# Side-chain swaps in a minibinder against an LGFP repeat-containing protein

The target was an LGFP repeat-containing protein from Actinomycetes, possibly a single domain of it.

Target sequence: GYGVPTTNELATPDRVGRYNHFSGGASIYWTPTTGAHAVQGRIRDLWAQLGWETGSLGYPTSDEKATADGEGRQNTFSNGAVVWAPAGGAHAVVGSIYKRYAELGGVASKLGYPTSNEVAATGGRASTFQHGKITWNATTGKTTVTYK

Starting minibinder sequence: LSLEERIERIKKEIEDFAKDLDPEVEIVVTPYEYDENSLALLIELTILSKSGELEMIEYNYKFPKDATEEQLRAIAEDAKEEIRKAVEKYKR

In silico complex, binder last:
Amino acid sequence: GYGVPTTNELATPDRVGRYNHFSGGASIYWTPTTGAHAVQGRIRDLWAQLGWETGSLGYPTSDEKATADGEGRQNTFSNGAVVWAPAGGAHAVVGSIYKRYAELGGVASKLGYPTSNEVAATGGRASTFQHGKITWNATTGKTTVTYK
Amino acid sequence: LSLEERIERIKKEIEDFAKDLDPEVEIVVTPYEYDENSLALLIELTILSKSGELEMIEYNYKFPKDATEEQLRAIAEDAKEEIRKAVEKYKR
């Protein structure tokens, strides 16, 4: 249980999906292509802060799951993921940086957990991780991974 | 030249550039199929820094399977410039 609905089922602003908010602090979002998925807790707080489904992450594509190491939590979204670590909190990884991070193994990769949201960087975007950084260059499309 | 031959030429060019710049670097350049419409060139660079630590950097360039000679040339030139900057950063 997520508690009781605090909204009726509503159309999302982009008219693609439907959603409900619940008294326990969860939200369920649905589209024809993603199906229904719940987002809750710190991950939901960050997703909301980033603009819900209209932000850079898009709609949830998974329920909340344990990370590969069993110590954190995550939801995937149309254009990225939010990953929560016990000590570092929730951070979003989006777009081309997320695709590269996922290819490397995500939390199980040498990079470990994200330690920042995606931020502007010279000529593109950057995300930081426990053991490195990924940047994306908008002109060339390349990603660069630097390990620490 | 076929696409494969053109990619092999830029792979060798990048590898040779890195070794000429700093014989102590380790570089592996791996072309691979990214998806049905595109390829990627993965460049794994390891630099023995001035402090004696190993610095590992990966560059990943995606490009269409119908990439022109100009597009492949741009990748090669960008990769060489990135390698030059990385070596300068960690060897200076």

Everything said here about binding comes from computed structures and outcomes, not from measurements.

## Design 1: p.Lys12Arg/p.Met56Arg

The p.Lys12Arg/p.Met56Arg design was expected to leave affinity about unchanged, so the starting design remained the parent sequence. Binder position 12, in the first helix, made no lasting target contact with either side chain. On the third strand, Arg56 kept methionine's backbone hydrogen bond and packing with target Tyr147. It also brought a positive charge near target Lys110, with no evident net cost.

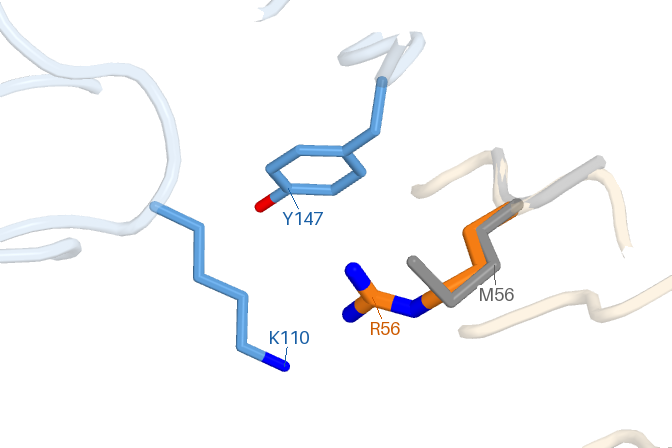
The p.Met56Arg swap beside target Lys110 and Tyr147, with the old side chain gray, the new one orange and target residues blue. Dashes in these pictures mark polar contacts in a single prediction; the description keeps to bonds found in a majority of the models.

## Design 2: p.Glu55Phe

With p.Glu55Phe, a much weaker binder was expected. Neither glutamate nor phenylalanine at this third-strand position touched the target consistently, so the contacts did not explain the result.

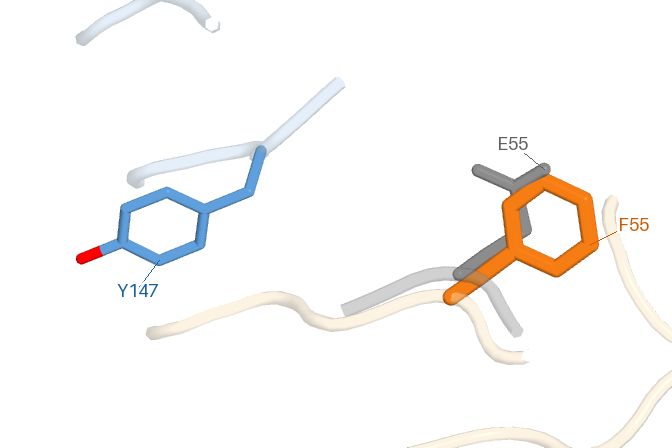
The p.Glu55Phe swap near target Tyr147.

## Design 3: p.Lys62Pro

The p.Lys62Pro swap was expected to enhance affinity, and this design became the parent sequence. Lys62, on the third strand, had no steady partner, whereas proline rested against target Gly141. Elsewhere, binder Tyr34 gained packing and a backbone hydrogen bond with target Lys99, and binder Ile57 met target Thr146. Proline's compact ring may have fitted well against glycine while stiffening the binder's backbone.

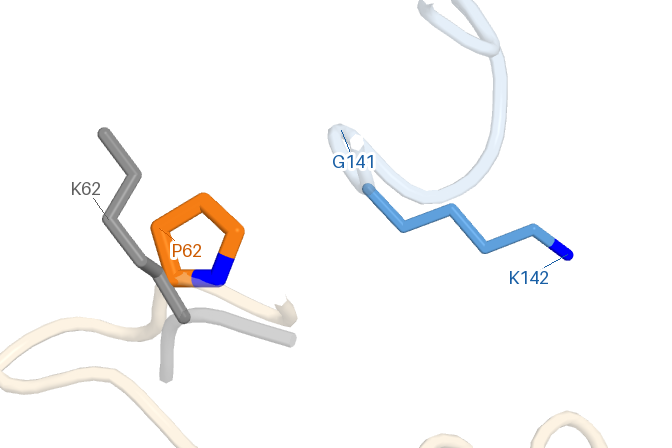
The p.Lys62Pro swap with target Gly141 and Lys142.

## Design 4: p.Tyr32Gln/p.Asp78His

Together, p.Tyr32Gln/p.Asp78His were expected to reduce affinity sharply, and the complex could not be modelled reliably. In the parent sequence, first-strand Tyr32 lay against target Glu103 and hydrogen-bonded to it, while Asp78, in the second helix, formed a salt bridge with target Lys142. Glutamine lacks the aromatic ring and histidine the negative charge, so either swap could have been responsible.

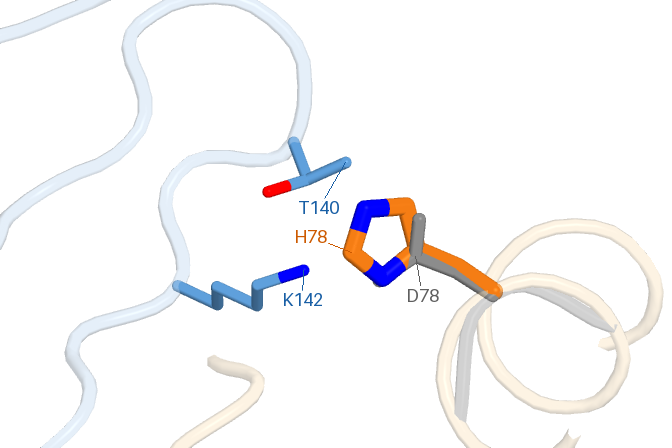
The p.Asp78His swap, overlaid on the parent's pose, with target Thr140 and Lys142.

## Design 5: p.Tyr61Arg

The design carrying p.Tyr61Arg was expected to be a far weaker binder, and its placement on the target was uncertain. Binder Tyr61, on the third strand, had leaned against target Lys142. An aromatic ring suits the long hydrocarbon stem of lysine, whereas arginine probably set one positive charge against another.

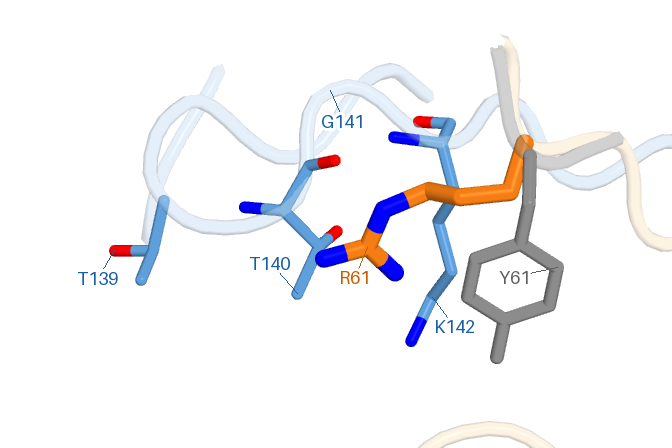
The p.Tyr61Arg swap, overlaid on the parent's pose, with target Thr140, Gly141 and Lys142.

## Design 6: p.Met56Phe/p.Glu58Leu

A large reduction in affinity was expected from p.Met56Phe/p.Glu58Leu, and no dependable binding arrangement emerged. Binder Met56 had touched target Tyr147. Further along the third strand, Glu58 had formed a salt bridge with target Arg100, paired its backbone with Val145, and both hydrogen-bonded to and pressed against Tyr147. Leucine cannot make those polar side-chain interactions, a plausible cause, although the bulkier Phe56 may have contributed.

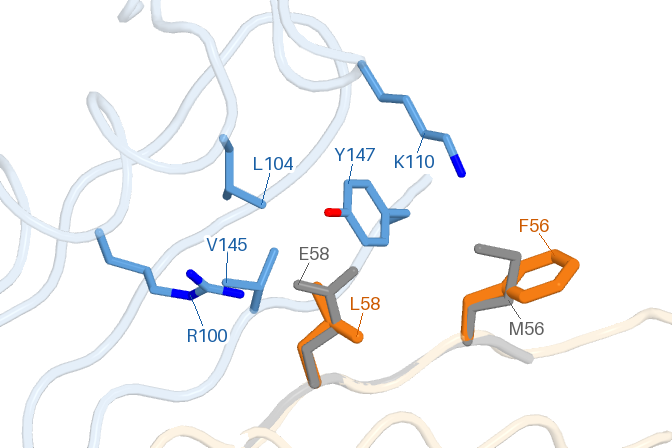
The p.Met56Phe/p.Glu58Leu swaps, overlaid on the parent's pose, with target Arg100, Lys110, Val145 and Tyr147.

## Design 7: p.Asn60Leu/p.Ala79Gly

The p.Asn60Leu/p.Ala79Gly design was expected to be a stronger binder, and both swaps passed into the parent sequence. Like asparagine, third-strand Leu60 lay against target Arg100 and shared a backbone hydrogen bond with Thr143. Position 79, in the second helix, had no steady contact before or after. Binder Asp35 gained a salt bridge with target Lys99, while Tyr34 lost its backbone hydrogen bond to that residue. Leucine may have better suited the nonpolar stem of Arg100, but neither swap was tested alone.

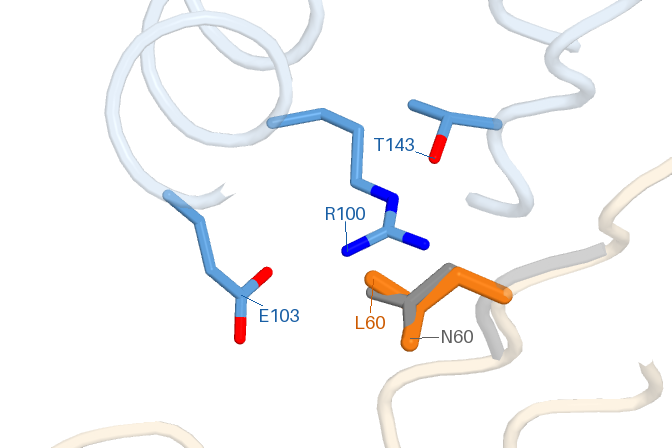
The p.Asn60Leu swap with target Arg100, Glu103 and Thr143.

## Design 8: p.Glu58Ala/p.Tyr59Glu

Affinity was expected to be greatly reduced by p.Glu58Ala/p.Tyr59Glu, which left the binder's position unresolved. Alanine lacks the charge and reach that had tied binder Glu58 to target Arg100 and Tyr147. Next door, glutamate replaced the ring that had covered target Thr144. Both losses could have mattered.

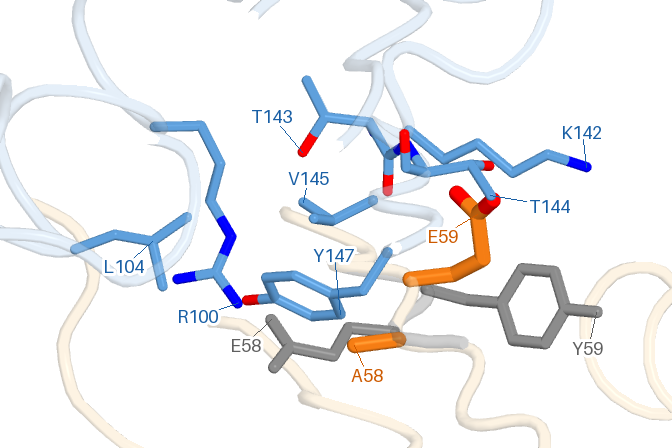
The p.Glu58Ala/p.Tyr59Glu swaps, overlaid on the parent's pose, with target Arg100, Thr144, Val145 and Tyr147.

## Design 9: p.Glu58Phe

On its own, p.Glu58Phe was expected to give a much weaker binder, with no trustworthy model of the complex. Phenylalanine offers ample packing surface, but it can neither pair with the charge of target Arg100 nor replace glutamate's hydrogen bond to Tyr147. This lone swap suggested that hydrophobic bulk was a poor substitute for the carboxylate.

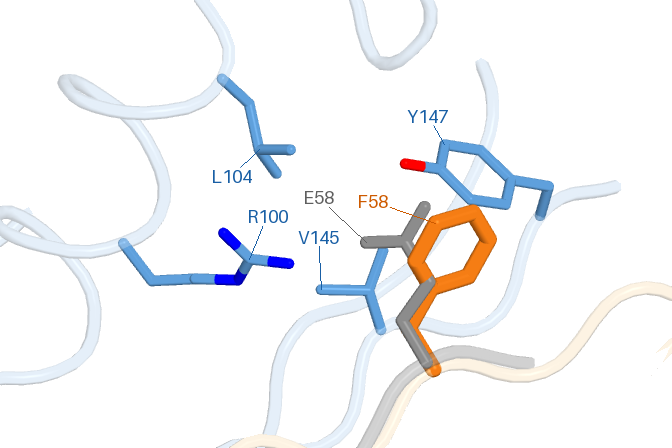
The p.Glu58Phe swap, overlaid on the parent's pose, with target Arg100, Leu104, Val145 and Tyr147.

## Design 10: p.Tyr34Glu/p.Asp78Gln

The p.Tyr34Glu/p.Asp78Gln pair was expected to reduce affinity substantially, and the binding mode became uncertain. Binder Tyr34, on the first strand, had rested on target Lys99, and Asp78 had paired with target Lys142. Glutamate could in principle attract Lys99 but offers less surface than a ring, and neutral glutamine cannot form a salt bridge. The two effects could not be separated.

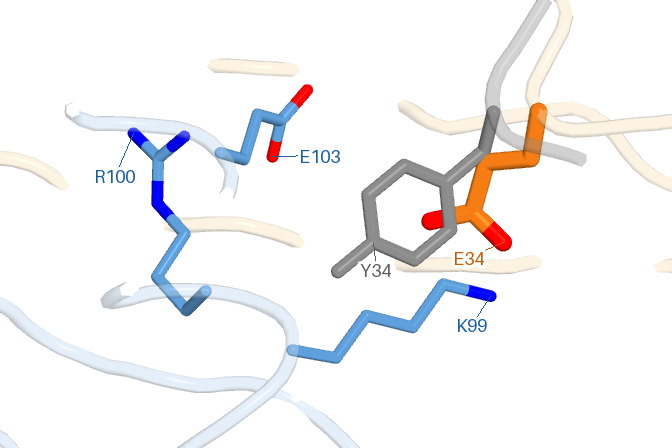
The p.Tyr34Glu swap, overlaid on the parent's pose, with target Lys99, Arg100 and Glu103.

## Design 11: p.Leu60His/p.Glu82Leu

A far weaker binder was expected from p.Leu60His/p.Glu82Leu, and the prediction did not settle on a convincing complex. Histidine put a polar ring where binder Leu60 had met target Arg100. In the second helix, leucine removed the charge of Glu82, which had both lain along target Lys142 and formed a salt bridge with it. Either change might have unsettled the interface.

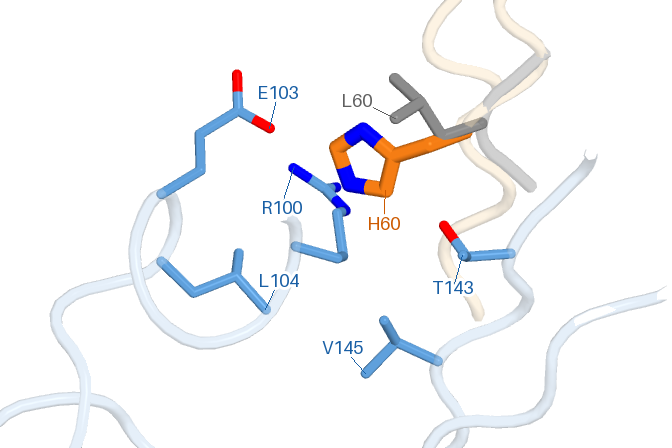
The p.Leu60His swap, overlaid on the parent's pose, with target Arg100, Glu103 and Thr143.

## Design 12: p.Met56Gln/p.Leu60Phe

Combining p.Met56Gln/p.Leu60Phe was expected to reduce affinity. Binder Gln56 kept the packing with target Tyr147, added a backbone hydrogen bond to it, and hydrogen-bonded to Lys110. Phe60 retained leucine's contacts with target Arg100 and Thr143. However, binder Tyr32 lost both its hydrogen bond and its packing with target Glu103, perhaps because the larger ring at position 60 crowded that area.

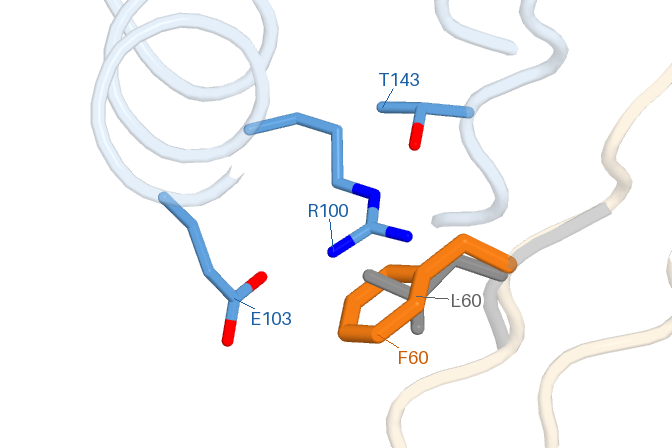
The p.Leu60Phe swap with target Arg100, Glu103 and Thr143.

## Design 13: p.Glu82Asp

The p.Glu82Asp design was expected to be a weaker binder. Aspartate preserved the salt bridge with target Lys142 but, being one carbon shorter, no longer lay along that side chain. Binder Tyr32 also lost its packing with target Glu103, although Tyr34 regained its backbone hydrogen bond to Lys99. Length, as well as charge, appeared to count at position 82.

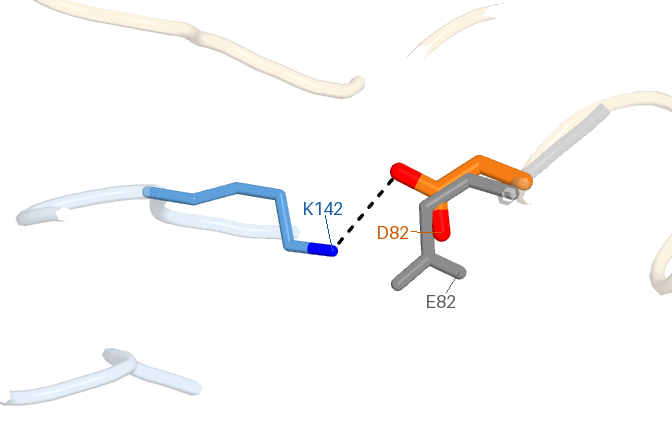
The p.Glu82Asp swap with target Lys142.

## Design 14: p.Glu81Arg

Little change in affinity was expected from p.Glu81Arg, and the parent sequence was retained. Neither residue at this second-helix position engaged the target steadily, which probably explained why a full charge reversal was tolerated right beside binder Glu82.

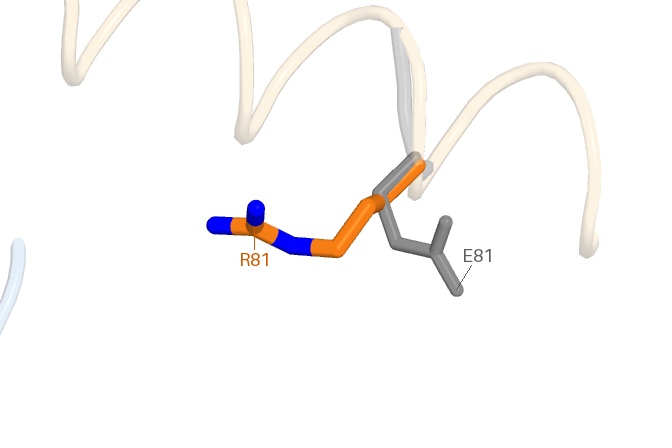
The p.Glu81Arg swap, with no target residue near enough to be drawn.

## Design 15: p.Glu58Asn

Introducing p.Glu58Asn was expected to reduce affinity. Asparagine kept the backbone hydrogen bond with target Val145 and nestled against that residue, but the salt bridge to Arg100 and the contacts with Tyr147 disappeared. Binder Tyr32 also stopped packing against target Glu103. A short, neutral amide apparently preserved the strand pairing without doing glutamate's side-chain work.

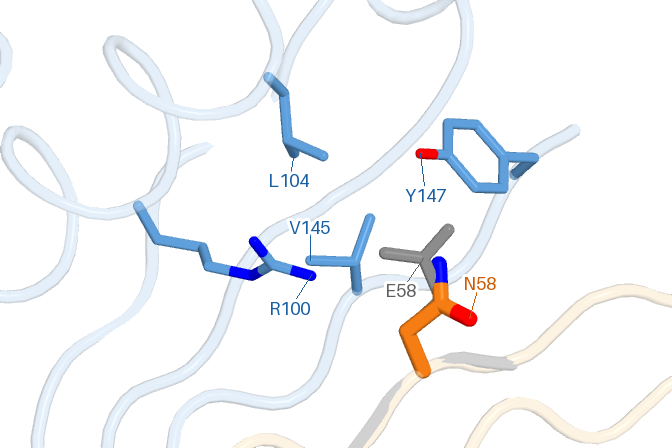
The p.Glu58Asn swap with target Arg100, Leu104, Val145 and Tyr147.

## Design 16: p.Glu58Leu/p.Leu60Gln

With p.Glu58Leu/p.Leu60Gln, the design was expected to be a much weaker binder, and it could not be placed on the target with confidence. Both binder positions had touched target Arg100, and the swaps removed the charge from one and made the other polar. Given the earlier results at position 58, losing glutamate may have been enough, so the effect of Gln60 stayed unknown.

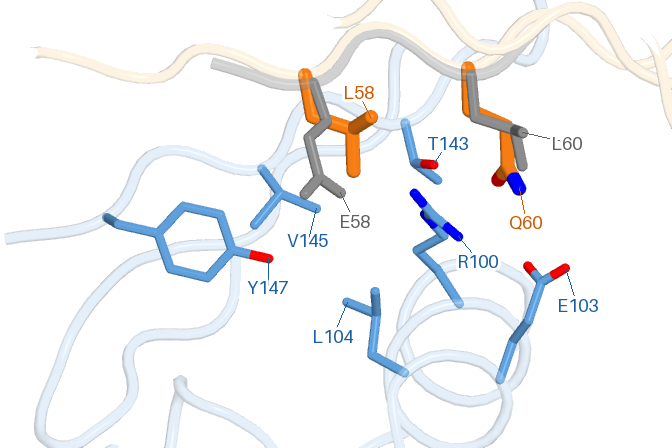
The p.Glu58Leu/p.Leu60Gln swaps, overlaid on the parent's pose, with target Arg100, Thr143, Val145 and Tyr147.

## Design 17: p.Met56Gln

By itself, p.Met56Gln was expected to leave affinity essentially the same, and it was not carried forward. Binder Gln56 traded methionine's packing against target Tyr147 for a hydrogen bond to Lys110, in a target loop, apparently an even exchange. This pointed to Phe60 as the likelier cause of the setback in design 12.

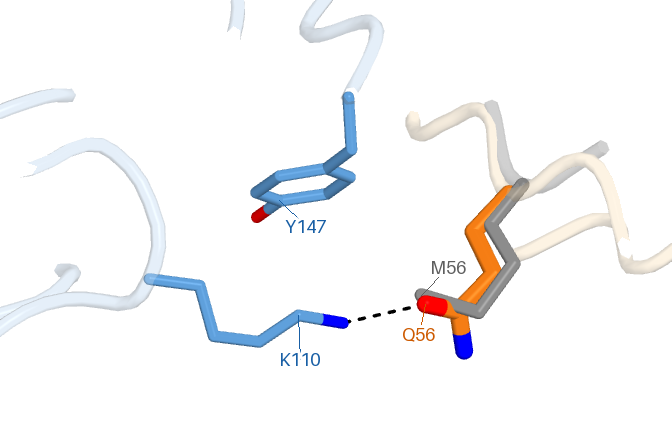
The p.Met56Gln swap with target Lys110 and Tyr147.

## The final sequence

Design 7, carrying p.Asn60Leu/p.Lys62Pro/p.Ala79Gly relative to the start, was the best overall. It was expected to be a much stronger binder than the starting design, and its interface was predicted with confidence.

Final minibinder sequence: LSLEERIERIKKEIEDFAKDLDPEVEIVVTPYEYDENSLALLIELTILSKSGELEMIEYLYPFPKDATEEQLRAIAEDGKEEIRKAVEKYKR

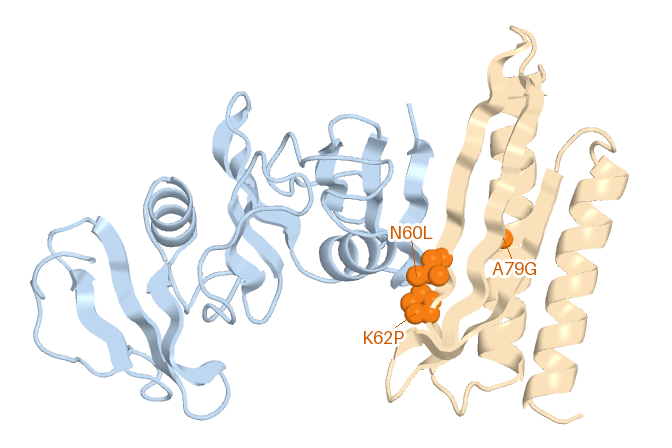
The final complex, with the target pale blue, the binder pale orange and side chains that differ from the start as orange spheres.

## What the predictions favored for this target

The predictions favored a binder strand running along the target strand from Gly141 to Tyr147, with backbone hydrogen bonds from binder positions 58 and 60 to target Val145 and Thr143. Glutamate at 58 was the clearest preference: it bridged target Arg100 and Tyr147, and every design replacing it was expected to be weaker. The best design also placed leucine at 60 against target Arg100, proline at 62 against Gly141 and tyrosine at 59 over Thr144.

Target Lys142 was best met by an aromatic ring and acidic partners, namely binder Tyr61, Asp78 and the full-length Glu82. On the target helix, Glu103 was served by binder Tyr32, and Lys99 by Tyr34 and Asp35. The evidence for positions 32, 34, 59, 60 and 78 came from paired swaps and was less direct.

Binder position 56 accepted methionine, arginine or glutamine, and position 81 tolerated a charge reversal. The predictions argued against removing the acids facing target Arg100 and Lys142, shortening binder Glu82, placing a positive charge at 61 and, probably, putting a bulky ring at 60. They also disfavored phenylalanine at 55, even though that position had no steady contact with the target.